Interviewer: The target is acylphosphatase from Methanococcoides burtonii, with this sequence: MNTTDDVSCAEIYVSGRVQGVYFRGFTQKTATSLGLMGYAQNLPDGRVKVVAQGKRSCISELLDHLHIGPELSNVECIEVGWMGLSDTFTDFFIKR

The starting antibody Fv, numbered sequentially along each chain, is: VH: EVQLVQSGAEVKKPGSSVKVSCKASGYTFTDYIMHWVRQAPGQGLEWIGEIYPKYGVTKYNQKFKDRATLTVDKSTSTAYMELSSLRSEDTAVYYCARSLTRFYTSAIEVWGQGTLVTVSS VL: DIQMTQSPSSVSASVGDRVTITCKASQSVRNNLAWYQQKPGKSPKLLIYKANNLASGVPSRFSDSGSGTDFTLTISSLQPEDFATYFCQQYNILPHTFGGGTKVEIK

Predicted structure:
Amino acid sequence: MNTTDDVSCAEIYVSGRVQGVYFRGFTQKTATSLGLMGYAQNLPDGRVKVVAQGKRSCISELLDHLHIGPELSNVECIEVGWMGLSDTFTDFFIKR
Amino acid sequence: EVQLVQSGAEVKKPGSSVKVSCKASGYTFTDYIMHWVRQAPGQGLEWIGEIYPKYGVTKYNQKFKDRATLTVDKSTSTAYMELSSLRSEDTAVYYCARSLTRFYTSAIEVWGQGTLVTVSS
Amino acid sequence: DIQMTQSPSSVSASVGDRVTITCKASQSVRNNLAWYQQKPGKSPKLLIYKANNLASGVPSRFSDSGSGTDFTLTISSLQPEDFATYFCQQYNILPHTFGGGTKVEIK
């Protein structure tokens, strides 16, 4: 049994120059192409929150891309917590 | 077992450059961020920068941005730090150091043995 | 840059003593803080990461409290192998920065 492909949910916080640089759009496109559900949200403290649910290997690949970010961004810190699955996600959206 | 083995001590003249190597083994080299940190004699630790070997993406402490260059050779699992325009205050032990975790920002878990670089006029 | 201020710079203590070391950040680093132990001539060793997580193989006598700007490393009962220099490090904002160190010496 391959537990690395179990469905998981990650709560991700990205810090740095990550708002106003198309980071949420970049995240949405990347997550959708990986079959992940959830959302990306700008936070009042300047971070971007990403909730990503799907195969753990796909979440890991999303994290690789978040380290890079879109061209105008500068990612300084990524924090990840693992949390329980939600039964309500049907796509990956930008949350306001 | 995870190991970082650095090149030997160097003695340099002011104005020259040094390139320190760091050979990694016991893990997937491309998956972990490699940091470079230095420690002047009897002093604290100073972060020089980091490199993500999979993509070659670097981030530098601004203090060193014009003089430090971080590179990797993925085929040999080796990281390099080059510091140019050396001065006596660059005399320090230079460490390569691997992040604790693979995909996100973390503390440093694995340190190389250190490379003493002495810059004397 | 975030300045990390450690105190005291040194402490003399006996085996069995409780030792506390403080680390203050010039602005919030949330819980993105680590502690390292370094013995003379050796590389640093990770003790605590993410403010309150004990690294693998580190004895339970080491602990951290605090968040944001004020952090305290505690050694609950000092052992002979604990005489060393201790550093905090923040990894919340680039550049990552270290405290100046606290040398724990035998009394």

Designer: The structures and outcomes discussed here are a model's predictions, plausible but unconfirmed by measurement.

Interviewer: The first trial is VH F103Y. What does the phenylalanine touch, and how does tyrosine compare?

Designer: VH Phe103, in CDR-H3, rests against Ser60 and Leu63 on a target helix, and its backbone hydrogen-bonds to target His67. Predicted binding is essentially unchanged, so the swap is not kept. Tyrosine makes the same contacts, which suggests that its hydroxyl is tolerated but adds little.

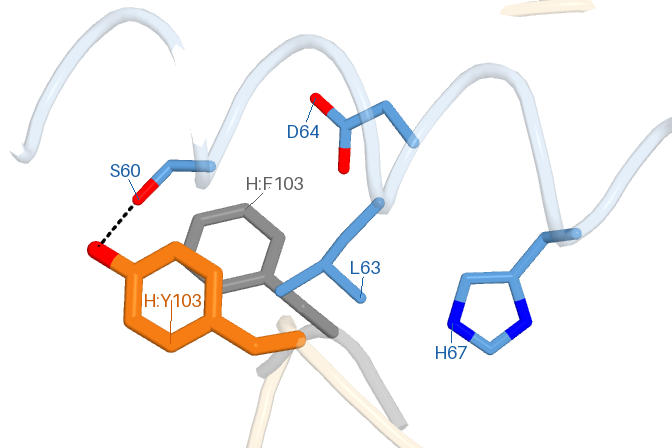
VH F103Y, with the old side chain in gray, the new one in orange, and target Ser60, Leu63, Asp64 and His67 in blue. The close-ups each come from a single predicted structure, whose polar contacts are dashed; the description keeps to bonds found in a majority of the models.

Interviewer: What about VL N32D, in CDR-L1?

Designer: VL Asn32 hydrogen-bonds to target Glu79. The swap brings a large predicted loss and is dropped. The variant has no reliable modelled placement, but a likely cause is that aspartate removes a hydrogen-bond donor and puts a negative charge beside the glutamate.

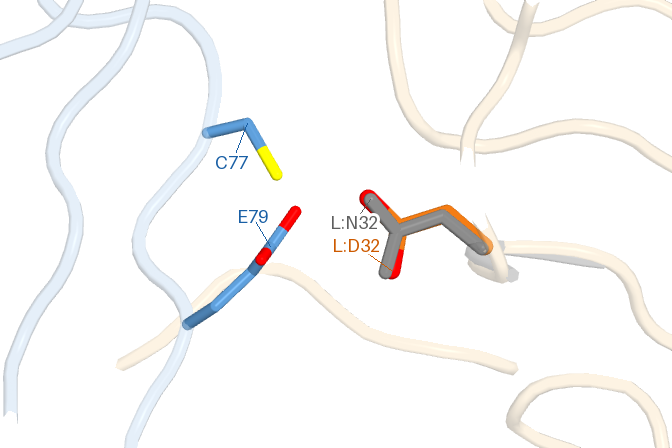
VL N32D, shown with target Cys77 and Glu79.

Interviewer: How does VH Y104W fare?

Designer: VH Tyr104, in CDR-H3, lies against Ile78 and Val80 on a target strand. The tryptophan variant is a much poorer predicted binder, so tyrosine stays. The new contacts are uncertain. Tryptophan can suit hydrophobic neighbours like these, but its double ring may be too bulky here.

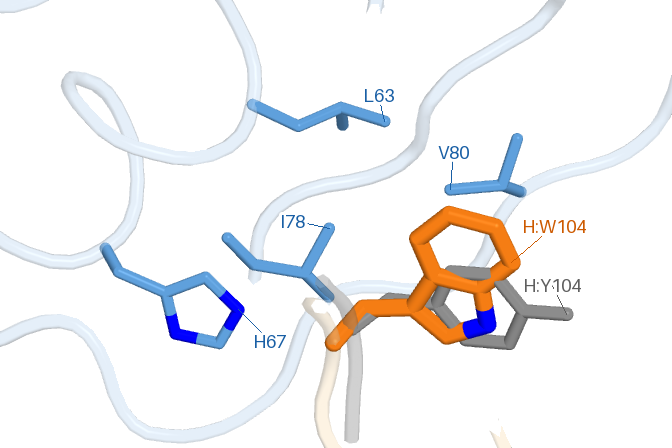
VH Y104W among target Leu63, His67, Ile78 and Val80.

Interviewer: What happens with VL R30E?

Designer: VL Arg30, in CDR-L1, forms a salt bridge with target Glu79 and a hydrogen bond with Ser15, while lying against the target's similarly charged Arg47. The predicted loss is large, and the starting design remains the best design so far. No dependable complex emerges. Glutamate might suit Arg47, but turning attraction to Glu79 into repulsion probably costs more.

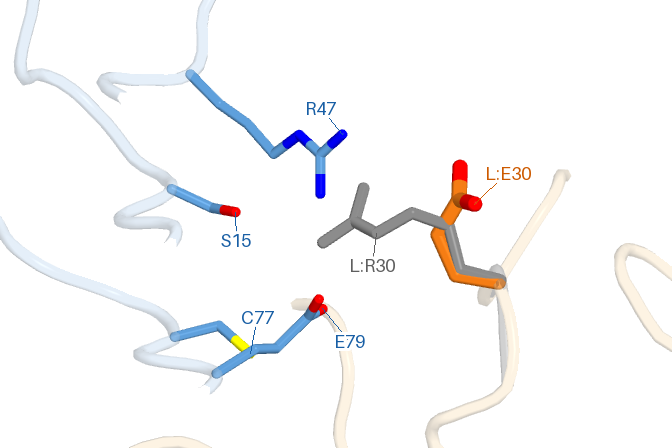
VL R30E with target Ser15, Arg47, Cys77 and Glu79.

Interviewer: And VL I93S, in CDR-L3?

Designer: VL Ile93 only grazes target Glu76. Serine gives a large predicted gain, and this variant becomes the best design so far. It touches Glu76 just as lightly, so the contacts do not explain the result. A small polar residue may simply suit this part of the loop better than a hydrophobic one with little to cover it.

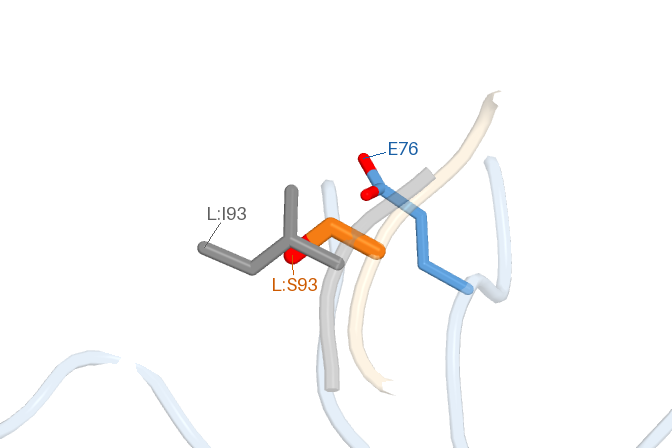
VL I93S beside target Glu76.

Interviewer: With VL Ser93 carried forward, what does VH T105N do?

Designer: VH Thr105, in CDR-H3, sits against target Cys77. It pairs backbone to backbone with target Ile78 and makes a further hydrogen bond to that residue's main chain. Asparagine causes a large predicted loss and is discarded. Its position cannot be trusted, but threonine's short, branched shape and hydroxyl may be what allow such a close approach to the strand.

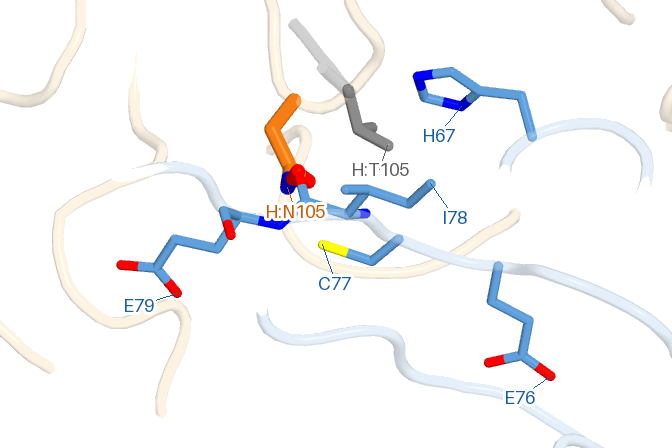
VH T105N with target His67 and the stretch from Glu76 to Glu79.

Interviewer: How does VL R30E behave on this background?

Designer: VL Arg30 still bonds to target Ser15 and pairs with Glu79, close to Arg47. The variant is again a far poorer predicted binder, so arginine is retained. Once more there is no reliable placement, and the repeated result supports the idea that an acid near Glu79 is unwelcome.

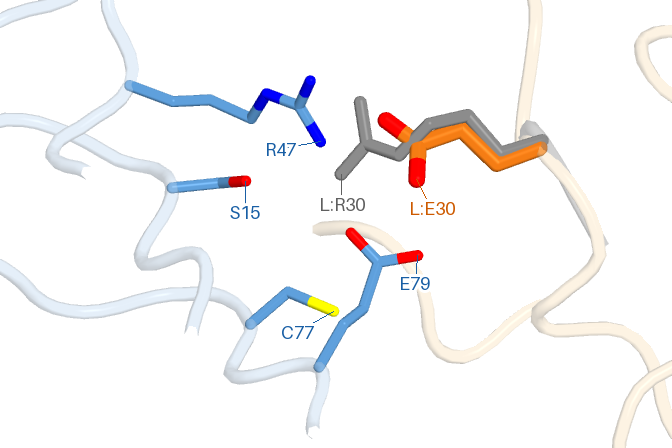
VL R30E near target Ser15, Arg47, Cys77 and Glu79.

Interviewer: What comes of VH R102D, in CDR-H3?

Designer: In the best design so far, VH Arg102 makes a salt bridge with target Asp64. The swap is a predicted loss and is left out. Aspartate finds no lasting contact with the target, presumably because it carries the same charge as the arginine's former partner.

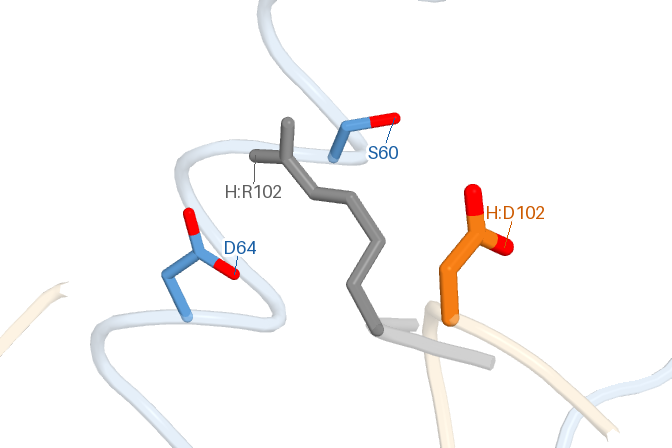
VH R102D alongside target Ser60 and Asp64.

Interviewer: And its neighbour, with VH F103Q?

Designer: VH Phe103 still leans on target Ser60 and Leu63. The glutamine variant is a better predicted binder and takes over as the best design so far. It keeps both contacts and adds a hydrogen bond to Ser60. Since tyrosine makes no difference, the benefit probably comes from a flexible side chain placing its polar group where a rigid ring cannot.

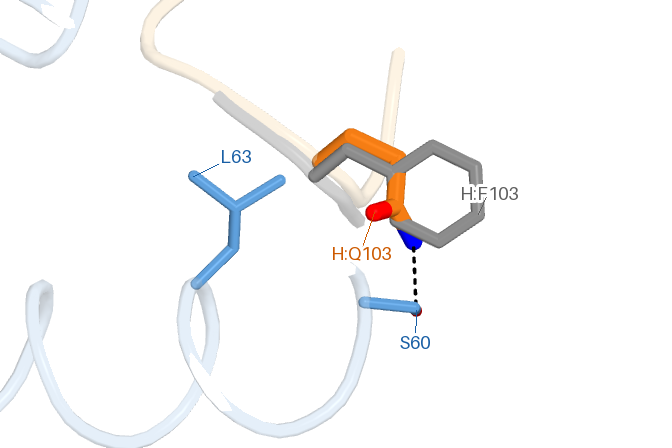
VH F103Q next to target Ser60 and Leu63.

Interviewer: The design now holds VL Ser93 and VH Gln103. What is the effect of VH K59S?

Designer: VH Lys59, in CDR-H2, reaches a target loop, hydrogen-bonding to Asn74 and the backbone of Val75. A large predicted loss follows, so lysine stays. The model leaves the new arrangement unresolved, but serine is probably too short to reach those partners.

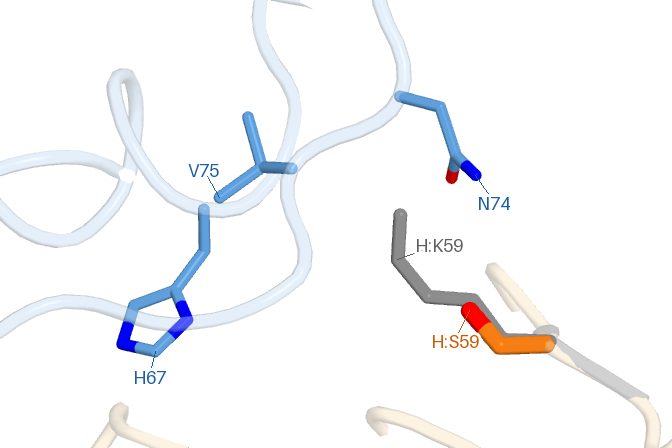
VH K59S with target His67, Asn74 and Val75.

Interviewer: How about VL L94N?

Designer: VL Leu94, in CDR-L3, rests on target Glu76 and hydrogen-bonds to it through its own backbone. Asparagine makes a poorer predicted binder and is not adopted. Both contacts persist, so they do not account for the difference. Leucine's nonpolar surface may fit better against the carbon portion of the glutamate.

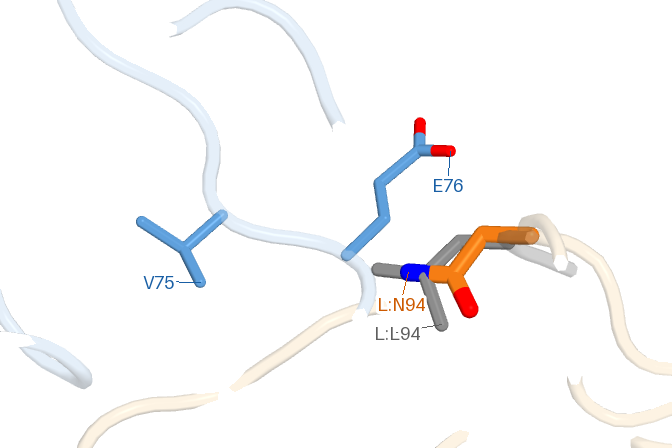
VL L94N beside target Val75 and Glu76.

Interviewer: What does the model make of VH K59R?

Designer: This replaces the lysine that bonds to target Asn74 and Val75. It is a large predicted loss, and the swap is rejected. There are no trustworthy new contacts to inspect. Positive charge alone appears insufficient, and arginine's broad, flat tip may not fit where lysine's compact amine does.

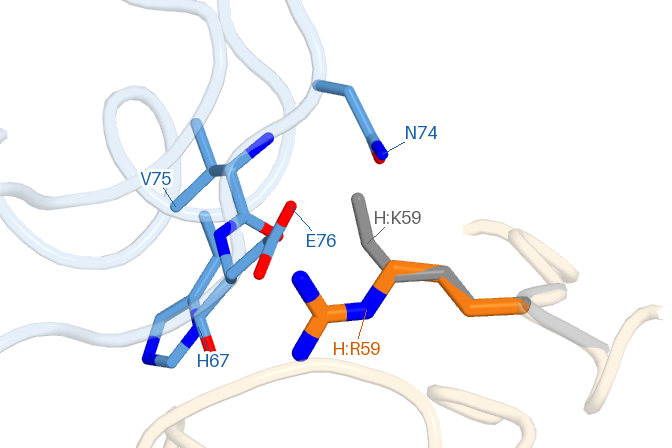
VH K59R near target His67, Asn74, Val75 and Glu76.

Interviewer: And VH K59Y?

Designer: The starting point is the same VH Lys59, with its hydrogen bonds to the target loop. Tyrosine also yields a much poorer predicted binder, leaving the best design so far as it is. Its placement is uncertain too. Taken together, the three replacements suggest that this site needs lysine's combination of reach, flexibility and a small charged tip.

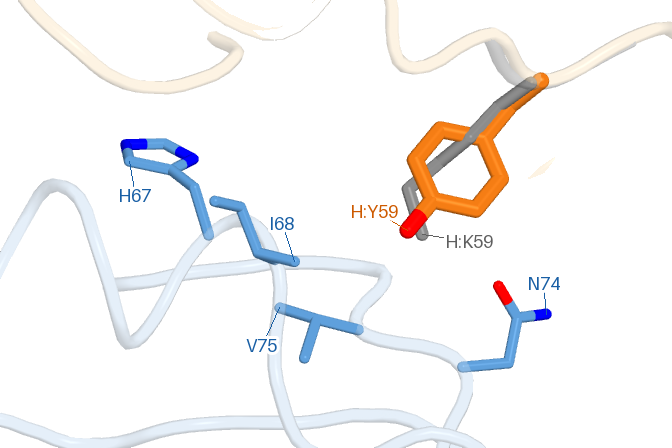
VH K59Y with target His67, Ile68, Asn74 and Val75.

Interviewer: Where does VH T105R lead?

Designer: Here VH Thr105 touches target Cys77 and Ile78 and keeps its hydrogen bonds to the Ile78 backbone. The result is a large predicted loss, so threonine remains. The model cannot settle on a bound arrangement. Like asparagine, arginine lacks threonine's compact branch and hydroxyl, and it may disturb the close backbone pairing.

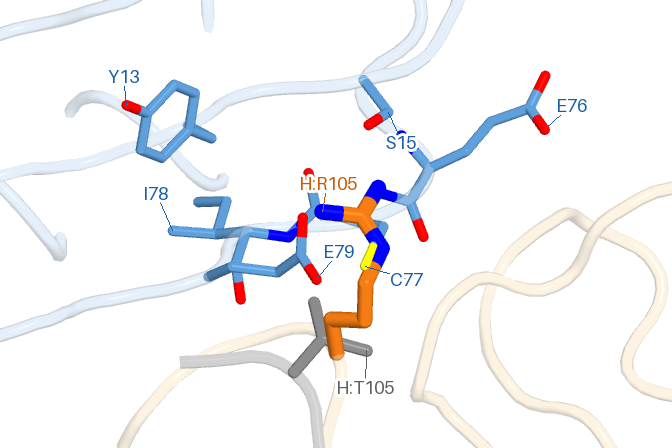
VH T105R with target Tyr13, Ser15 and the stretch from Glu76 to Glu79.

Interviewer: What about VH Y55I, in CDR-H2?

Designer: VH Tyr55 lies against Asp64 and Ile68 on the target helix. Isoleucine delivers a predicted gain and joins the best design so far. It touches the same residues, and neighbouring VH Lys54 now also presses against Asp64. The smaller side chain may preserve hydrophobic contact with Ile68 while letting the loop sit more snugly.

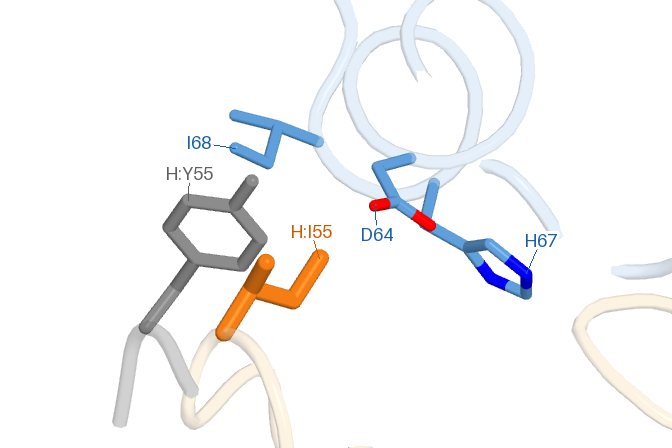
VH Y55I beside target Asp64, His67 and Ile68.

Interviewer: With VH Ile55 included, how does VL L94R turn out?

Designer: VL Leu94 still has its packing contact and backbone hydrogen bond with target Glu76. The arginine variant is a far poorer predicted binder and is set aside. Arginine instead bonds to the backbones of target Ile68, Pro70 and Glu71 and lies against Glu71. The antibody shifts, VH Ile55 loses Ile68, and VH Lys59 loses its bonds to Asn74 and Val75. The new hydrogen bonds seem to come at the expense of the wider interface.

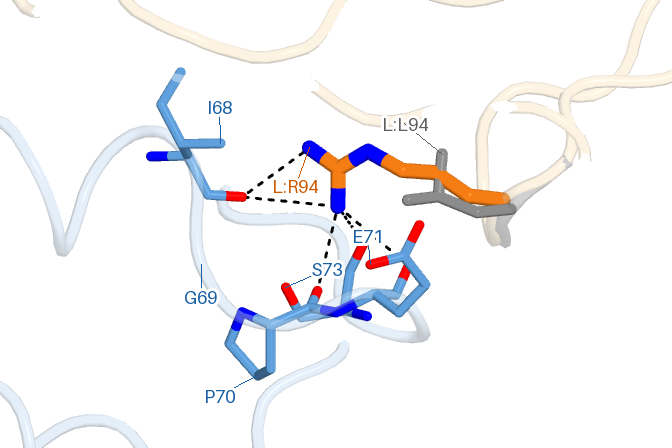
VL L94R with target Ile68, Gly69, Pro70, Glu71 and Ser73.

Interviewer: And VL L94I?

Designer: This replaces the same leucine on target Glu76. Predicted binding stays about level, so leucine is kept. Isoleucine preserves both Glu76 contacts, although VH Lys59 loses its hydrogen bond to target Asn74. Compared with asparagine and arginine, a medium-sized hydrophobic side chain seems to suit this position.

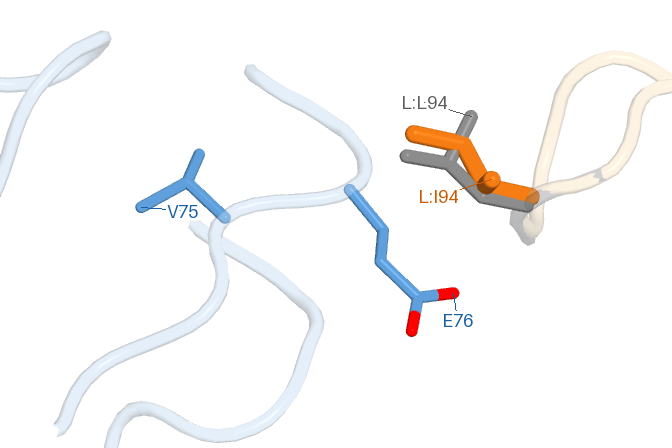
VL L94I next to target Val75 and Glu76.

Interviewer: Which design is best overall?

Designer: The one combining VL I93S, VH F103Q and VH Y55I. It is a far better predicted binder than the start, and its interface is modelled with confidence. Its sequence is: VH: EVQLVQSGAEVKKPGSSVKVSCKASGYTFTDYIMHWVRQAPGQGLEWIGEIYPKIGVTKYNQKFKDRATLTVDKSTSTAYMELSSLRSEDTAVYYCARSLTRQYTSAIEVWGQGTLVTVSS VL: DIQMTQSPSSVSASVGDRVTITCKASQSVRNNLAWYQQKPGKSPKLLIYKANNLASGVPSRFSDSGSGTDFTLTISSLQPEDFATYFCQQYNSLPHTFGGGTKVEIK

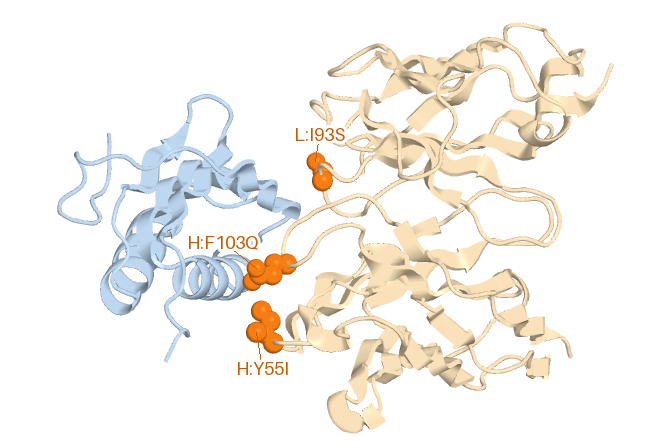
The whole final complex, with the target in pale blue, the binder in pale orange, and side chains that differ from the start as orange spheres.

Interviewer: So what does this target want from a binder?

Designer: Along the target helix, the predictions favor polar partners for Asp64 together with close packing. VH Tyr52 hydrogen-bonds to Asp64 and VH Lys54 forms a salt bridge with it, though neither is varied here. Isoleucine is preferred to tyrosine at VH 55, against target Ile68. Glutamine is preferred to either ring tried at VH 103, where in the final model it touches target Leu63 and bonds to Ser60 and Asp64.

Along the target strand and adjoining loop, they favor VH Tyr104 against Ile78 and Val80, VH Thr105 paired with the Ile78 backbone, and VH Lys59 reaching Asn74 and Val75. Target Glu79 is best met by positive charge, supplied in the final model by VL Arg30 and VL Lys50. Near target Glu76, the preference is for a small serine at VL 93 and leucine or isoleucine at VL 94.

The predictions argue against acids at VL 30, VL 32 and VH 102, which lie near acidic target residues. They also disfavor larger side chains at VH 104 and VH 105, asparagine or arginine at VL 94, and replacing VH Lys59, even with arginine.